The target is a plastocyanin-like domain-containing protein from Alphaproteobacteria. Its site is a patch of strands and neighboring loops, met here by an antibody Fv.

Target sequence: MVAANAVDLSLETSLSAAKPLGLRDADITIPLRLGGDMNQYVWSLNGSTWPNPDVLMIKAGQRVVIDMTNHSMMSHPMHLHGHAFQVVAINGQTLNGAVRDTVLVPPMGGVRIAFDADNQGRWALHCHNLFHMMSGMMTEVRYAGVV

Starting antibody: VH: EVKLEESGGGLVQPGGSMKLSCAASGFNFGNSYLDWVRQSPEKGLEWVAEIDNIAENPAIHYAESVKGRFTVSRDDSKSSVYLQMNSLRAEDTGIYYCSGKDFIYWGQGTLVTVSA VL: QVVLTQSPGIMSASPGEKVTITCSASSSVFSIYWFQQKPGTSPKLWIYSTDLRESGVPARFRGSGSGTSYSLTISRMEAEDAATYYCQQRNSYPFTFGGGTKLEIK

This is the structural model for those sequences.
């Protein structure tokens, strides 16, 4: 058995969706900056921490792109509730990537995801590392008109 | 409406000190990263410093050219960020901007002139 | 630190002409941000993450590139596009800007 050394994204970049999203321009593109560090142990999205996030507003019917950039030294497995998304870029490399609900965003790197806004509601978007989530790394994707 | 307003610039001799202020309104200041960027005709835009959103002991990063001479601080109760500039040099002359939310919001800038 | 070199430093273009401004990085970066600045005003974020237009930016502006080579293209020059354009990297601290490209209308 070979012990893992460091986070290796080669599998993620090699994956492709069996059934990708249809070709369509984004209706909205949302930047999401992942921030924080081990010393302070406060983890943020767009400079905000749960329970006071910078809420990501979308509208039903939109093709949504979220451009995640990780300005921290930790990888973050980012999880979106209520939707499956396609990974469309990693570290500036455009992909026709996997459709999933969680993707690892590498340290000081980036991942771009796309999904269709077809499930009206209020949905969490957060780091799936529970310590990071509990330390602030959670926001909400909210459809216009939903309270 | 988001507003950032820099103040405190002026004329100062080499070796002197000056403190700049940036007052913010119209966004959640206590959760926002703030950056200082300066501009001169000779060098164009130059990133100076960034202070993160943590009220206690925020992470701060500096450009190498100002490290040890400049200090960024924040006061969330006043929605303000400060740039303390010490041991000023002629090459520190420029317009100093405060920028927020990943360089989306910018103030009007305040002019700092370092001249004998 | 990552040095960004913009080319050209200054150029002129007639209305309707295609304009291309380049930004070369001293080491590979994941993305480049572009700013527009007109005289007497603050810089404005124009293109983020290489190819994403900020709100209000006309569709004639397109960003592209990867690795060490990036560009900003205006498909059809308009008088209002005359400005200075700066590229920026945020791949590593310290964040750095290119030296700027002054674009003038003929």
């Amino acid at each position: 058995m070979v012990a893992a050394n460091a986070v290796d994204l080669s599998l993620e970049t090699s994956l492709s969706a069996a059934k990708p999203l249809g070709l369509r321009d984004a209706d909205i593109t949302i930047p999401l900056r992942l921030g924080g560090d081990m010393n302070q142990y406060v983890w943020s999205l767009n400079g905000s921490t749960w329970p006071n996030p910078d809420v990501l507003m979308i509208k039903a019917g939109q093709r949504v792109v979220i451009d995640m950039t990780n300005h921290s030294m930790m990888s973050h497995p980012m999880h979106l509730h209520g939707h499956a998304f396609q990974v469309v870029a990693i570290n500036g490399q455009t992909l026709n990537g996997a459709v999933r609900d969680t993707v690892l965003v590498p340290p000081m790197g980036g991942v771009r995801i796309a999904f269709d806004a077809d499930n009206q509601g209020r949905w969490a978007l957060h780091c799936h590392n529970l310590f990071h989530m509990m330390s602030g790394m959670m926001t909400e994707v909210r459809y216009a008109g939903v309270v | 409406e988001v507003k950032l307003e820099e103040s405190g610039g002026g004329l100062v001799q080499p070796g002197g000190s000056m403190k700049l202020s940036c007052a913010a309104s119209g966004f959640n200041f206590g959760n926002s990263y703030l950056d200082w960027v300066r501009q001169s005709p000779e060098k164009g835009l130059e990133w100076v410093a960034e202070i993160d959103n943590i009220a206690e002991n925020p992470a701060i990063h500096y450009a190498e050219s100002v490290k040890g001479r400049f200090t960024v601080s924040r006061d969330d109760s006043k929605s303000s960020v400060y740039l303390q500039m010490n041991s000023l040099r002629a090459e520190d002359t420029g317009i100093y901007y405060c920028s927020g939310k990943d360089f989306i919001y910018w103030g009007q800038g305040t002019l700092v002139t370092v001249s004998a | 630190q990552v040095v960004l070199t913009q080319s050209p430093g200054i150029m002129s273009a007639s209305p309707g002409e295609k304009v291309t401004i380049t930004c070369s990085a001293s080491s590979s970066v994941f993305s480049i941000y572009w700013f527009q600045q007109k005289p007497g005003t603050s810089p404005k974020l124009w293109i983020y993450s290489t190819d994403l237009r900020e709100s209000g930016v006309p569709a004639r502006f397109r960003g592209s590139g990867s690795g060490t080579s990036y560009s900003l293209t205006i498909s059809r020059m308009e008088a209002e596009d005359a400005a200075t354009y700066y590229c920026q990297q945020r791949n590593s601290y310290p964040f750095t800007f290119g030296g700027g490209t002054k674009l003038e209308i003929k």

Antibody residues are marked HC (heavy chain) or LC (light chain), unmarked residues are the target's, and numbering is sequential along each chain. At the start, HC E50 and HC D102 form salt bridges with R33, HC K101 with D54, and LC D51 with R112. LC Y48 and LC L52 lie against the strands around T29.

Every structure and outcome here comes from computation, not from an assay. Each round edits the template, the best design so far, and only edits that improve on it are carried forward.

## Round 1

Should HC I54G/A55G/N57S be a priority when choosing binders to make? Yes, predicted binding rises, and this becomes the template.

In the second HC binding loop, HC G54 gives up the isoleucine's packing against Q40 and V42. HC G55 and HC S57, at previously almost idle positions, gain backbone hydrogen bonds to Q40 and N39 respectively. The antibody shifts, moving HC Y33 from G47 toward G36 and H71. Glycine's flexibility may let the loop settle better, though no edit is tested alone.

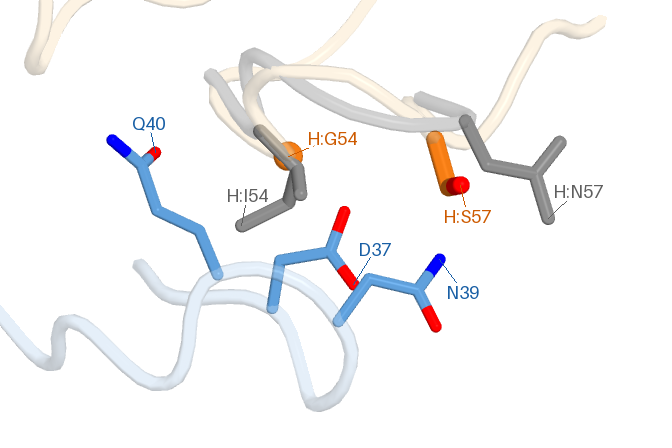
HC I54G/N57S near D37, N39 and Q40, with old side chains gray, new ones orange and target residues blue. The close-ups each come from a single predicted structure, whose polar contacts are dashed; the text follows the consensus of the predictions, so the two can differ.

## Round 2

How is binding affected by HC G54L with LC E54S/Y93P? Very positively, by prediction, making this the new template.

HC L54 packs against V42 and S44 and makes a backbone hydrogen bond to Q40, plausibly covering surface that glycine leaves bare. LC P93 drops the tyrosine's contacts with H71 and M108, while LC position 54 has no lasting contact either way. The pose moves again: HC Y33 leaves G36 and H71, and HC N31 engages S48 and N52. The credit belongs to the set.

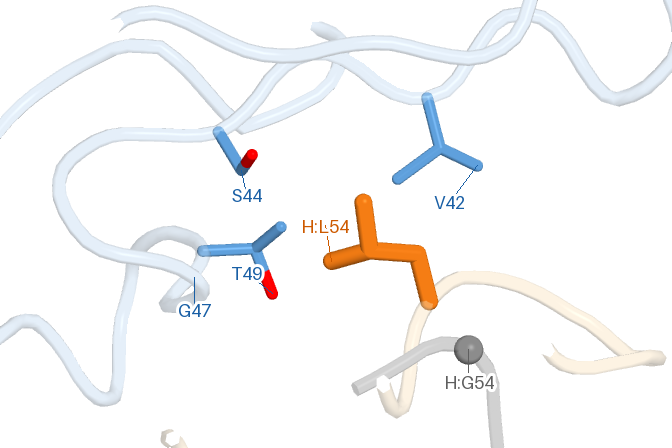
HC G54L beside V42, S44, G47 and T49.

## Round 3

Tighter or looser after HC Y33L/D102S with LC F95Y? Much looser, the prediction says.

In the template, HC Y33 lies against R33, N46 and G47, HC D102 pairs with R33, and LC F95 meets H71. The variant cannot be placed reliably, but taking both an aromatic ring and a negative charge from around R33 is a likely cost.

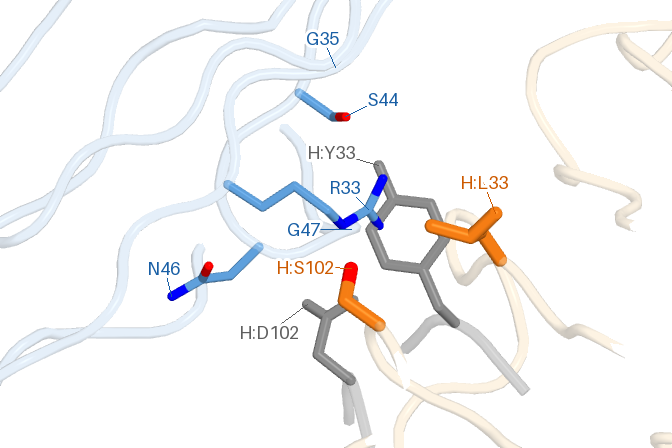
HC Y33L/D102S near R33, N46 and G47.

## Round 4

Would you expect HC E56Q with LC Y48V/D51M to help engagement? No, it is expected to hinder it badly.

The framework residue LC Y48 hydrogen-bonds to T29 and covers T29 and P31, whereas valine only grazes T29. Neutral LC M51 loses the R112 salt bridge, and HC Q56 loses a backbone bond to Q40 as the antibody shifts. Both chains seem to lose anchors.

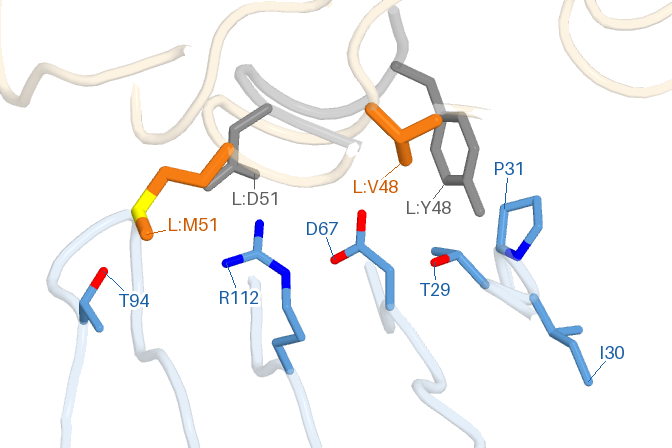
LC Y48V/D51M near T29, P31 and R112.

## Round 5

Does HC L54Q/S57R with LC L52Q deserve priority? No, modelled binding falls.

HC Q54 keeps V42 but loses S44 and Q40, while HC R57 retains the backbone bond to Q40. LC Q52 gains a hydrogen bond to T29 but stops packing against D67 and R112, and the neighboring LC D51 salt bridge disappears. Polar glutamine may fill these spots less well than leucine.

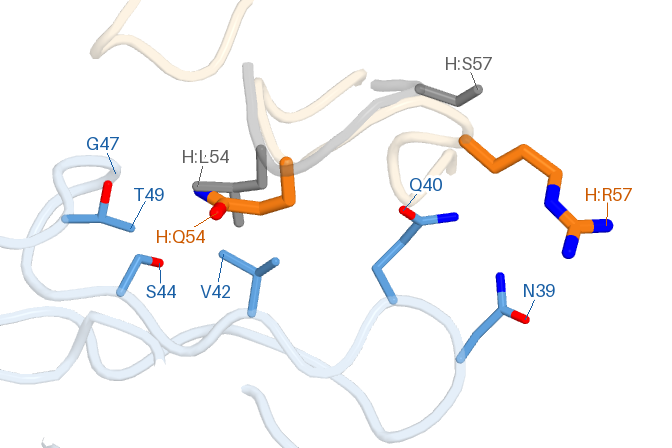
HC L54Q/S57R near Q40, V42 and S44.

## Round 6

What does HC E50S/E56D with LC Y48E do to binding? It sharply lowers the predicted strength.

No trustworthy pose emerges, leaving the old contacts as our guide. Serine cannot replace the charge HC E50 offers R33, and glutamate lacks the ring LC Y48 lays over T29 and P31. HC E56 bonds to Q40 through backbone, so its shortening is harder to judge.

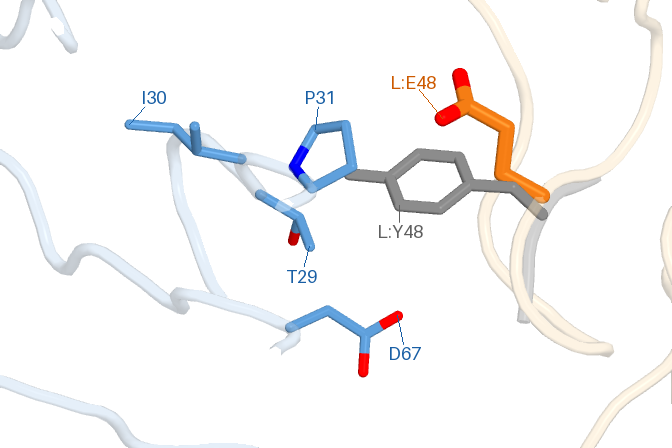
LC Y48E beside T29, I30, P31 and D67.

## Round 7

Is binding tighter or looser with LC F30Y/R90L/F95Y? Neither, really: the prediction is about level, so the template stays.

LC Y30 still packs against N91 and G109, trades M108 for G110, and hydrogen-bonds to the G109 backbone. LC Y95 adds a hydrogen bond to its H71 contact, and LC L90 keeps the backbone bond to H71. The new bonds may only repay the cost of taking hydroxyls out of water.

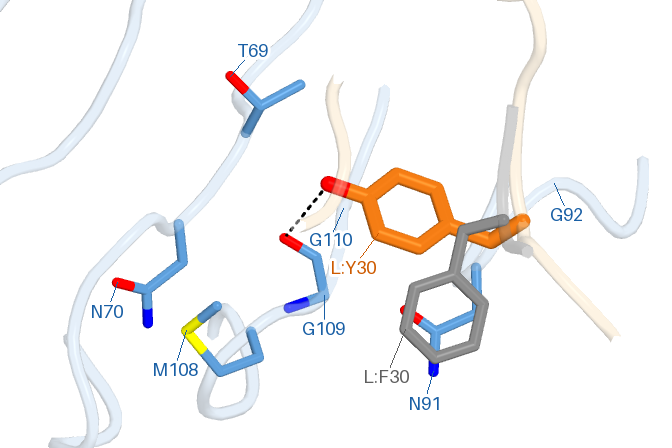
LC F30Y near N91, M108, G109 and G110.

## Round 8

Should HC N31S with LC L52S/R90S help the antibody engage? No, computed binding is far weaker.

HC S31 still touches S48 but loses the hydrogen bonds to S48 and N52. LC S52 swaps packing against T29, D67 and R112 for a hydrogen bond to T29, and LC S90 loses the backbone bond to H71. Serine is perhaps too small to preserve the fit.

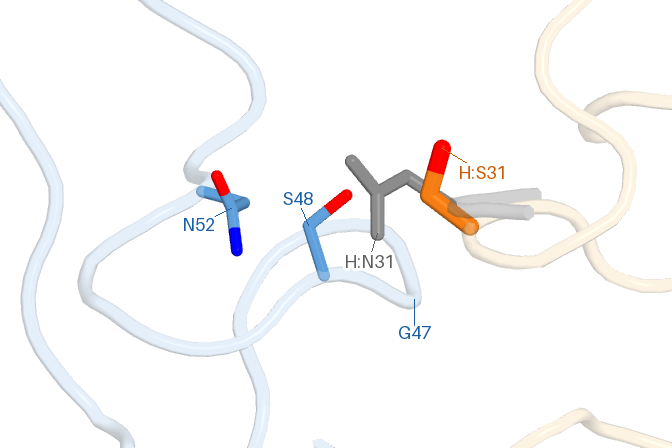
HC N31S beside G47, S48 and N52.

## Round 9

Is HC E50D with LC Y48F/F95W worth prioritizing? No, predicted binding drops.

HC D50 keeps its charge but loses R33, presumably for lack of reach. LC F48, missing the hydroxyl, holds P31 but loses T29. The bulkier LC W95 only brushes H71 and M108, where phenylalanine rests against H71. Even conservative edits can remove specific contacts.

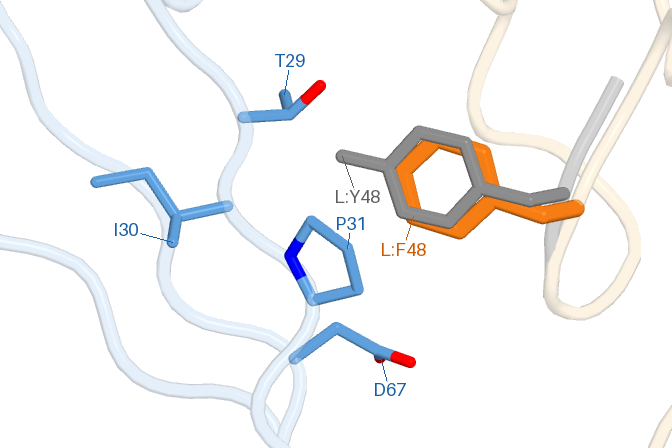
LC Y48F near T29 and P31.

## Round 10

How does binding respond to HC L54G/G55A with LC L52I? Very negatively, in the model.

The variant's placement is uncertain. HC G54 has no side chain to cover V42 and S44, and HC A55 may restrict a loop that benefits from glycine. LC I52 branches closer to the backbone than leucine, which could disturb the fit against T29, D67 and R112.

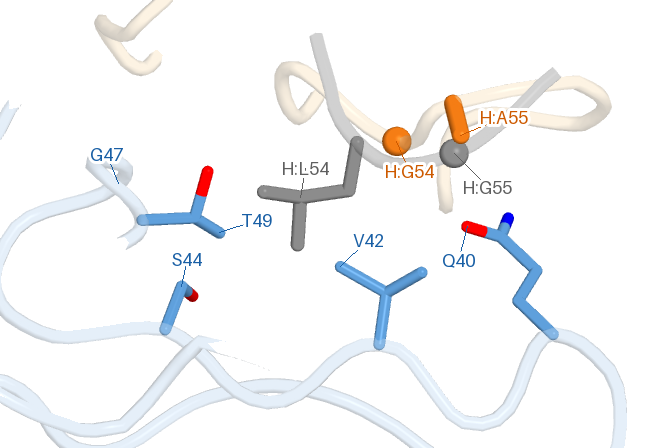
HC L54G/G55A near Q40, V42 and S44.

## Round 11

Does HC Y33H with LC Y48W/D51E tighten or loosen binding? It is predicted to loosen it greatly.

HC H33 shrinks the ring beside R33, LC W48 enlarges the one over T29 and P31 while dropping its hydroxyl, and LC E51 lengthens the partner of R112. Exact shape may matter, but without a dependable pose, contacts cannot identify the cause.

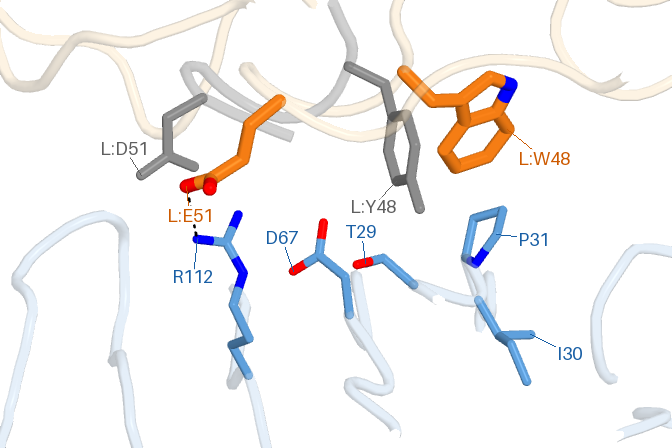
LC Y48W/D51E near T29, P31 and R112.

## Round 12

Would HC L54G/E56R with LC S92G aid engagement? No, expect a large loss.

HC G54 loses the leucine's hold on Q40, V42 and S44, and HC R56 merely skims Q40 and V42, without the earlier backbone bond. LC position 92 is peripheral before and after, so the HC loop is the likelier source of trouble.

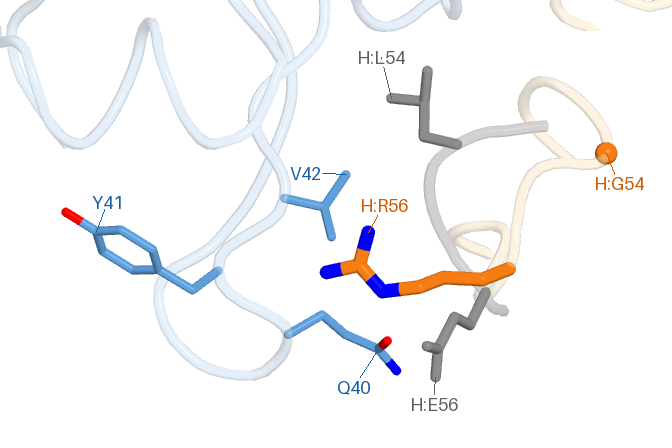
HC L54G/E56R beside Q40, Y41 and V42.

## Round 13

Should HC N31V/E50Y/L54Q move up the queue? No, computed binding falls steeply.

No convincing complex is predicted. HC V31 removes a polar side chain near S48 and N52, HC Y50 removes a countercharge for R33, and HC Q54 puts an amide where leucine meets V42. Any of these could contribute.

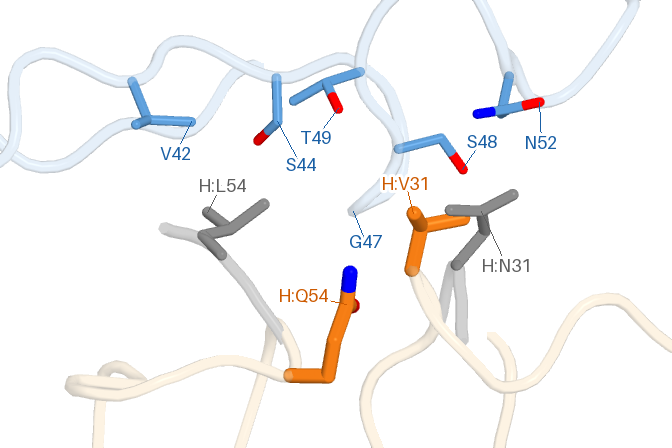
HC N31V/L54Q near V42, S44, S48 and N52.

## Round 14

How is binding affected by HC S57K with LC R90Q/F95W? The predicted effect is strongly negative.

HC K57 and LC Q90 keep their backbone bonds to Q40 and H71, and the lysine adds packing against Q40. LC W95 sits only loosely by H71, while HC N31 and HC L54 lose bonds to N52 and Q40. These modest changes do not fully explain so large a drop.

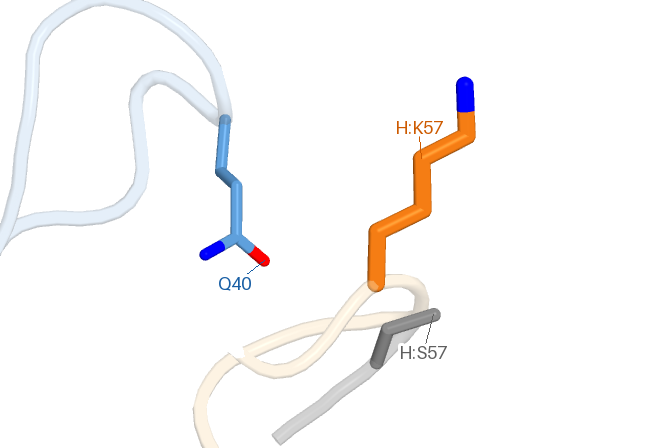
HC S57K beside Q40.

## Round 15

Tighter or looser with HC S32W/Y33R/S57I? Far looser, as modelled.

HC R33 replaces the tyrosine's packing with a positive charge close to the target's R33, and the HC E50 salt bridge is lost, suggesting repulsion. HC W32 makes little more contact than serine, and HC I57 keeps the backbone bond to Q40.

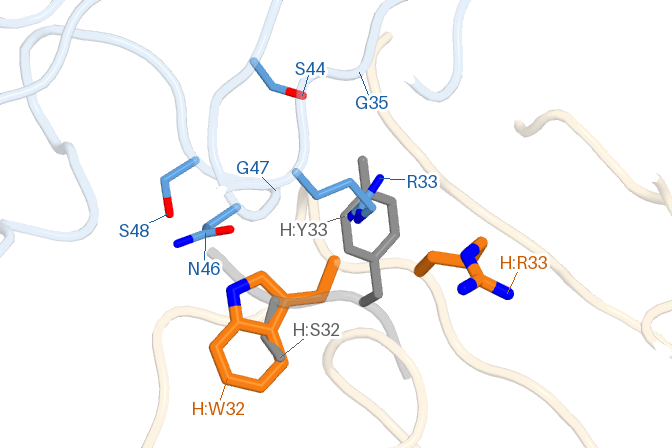
HC S32W/Y33R near the target's R33, G47 and S48.

## What this target wants

The best design overall is the round 2 template, predicted to bind far better than the start. Its net edits are HC I54L/A55G/N57S and LC E54S/Y93P.

Final antibody: VH: EVKLEESGGGLVQPGGSMKLSCAASGFNFGNSYLDWVRQSPEKGLEWVAEIDNLGESPAIHYAESVKGRFTVSRDDSKSSVYLQMNSLRAEDTGIYYCSGKDFIYWGQGTLVTVSA VL: QVVLTQSPGIMSASPGEKVTITCSASSSVFSIYWFQQKPGTSPKLWIYSTDLRSSGVPARFRGSGSGTSYSLTISRMEAEDAATYYCQQRNSPPFTFGGGTKLEIK

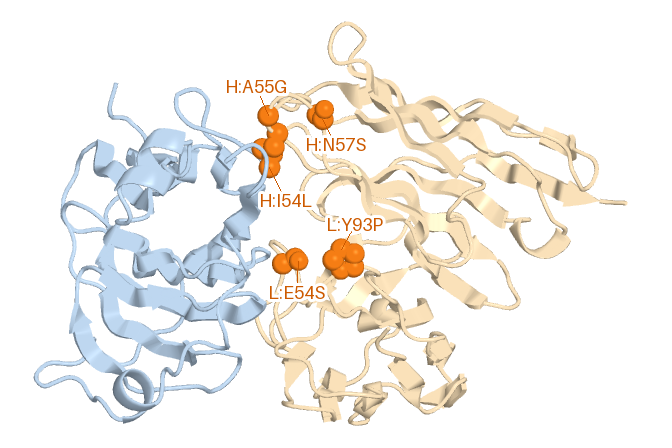
The final complex, with the target pale blue, the binder pale orange and side chains that differ from the start as orange spheres.

Because edits always come in groups, preferences at single positions are inferences. The predictions favor acids facing the target's arginines: HC E50 and HC D102 at R33, flanked by aromatic HC Y33, and LC D51 at R112. The pairing of HC K101 with D54 is present but untested.

They also favor leucine at HC 54 against V42 and S44, next to a flexible HC G55 in a loop making backbone bonds to Q40, and asparagine at HC 31 by S48 and N52. Around T29, the preferred residues are tyrosine at LC 48, with both ring and hydroxyl, and leucine at LC 52. Phenylalanine or tyrosine appears acceptable at LC 30 and LC 95.

The predictions argue against placing positive charge beside R33, removing or resizing the salt-bridging acids, trading either leucine for a small or polar residue, and putting tryptophan at LC 48 or LC 95.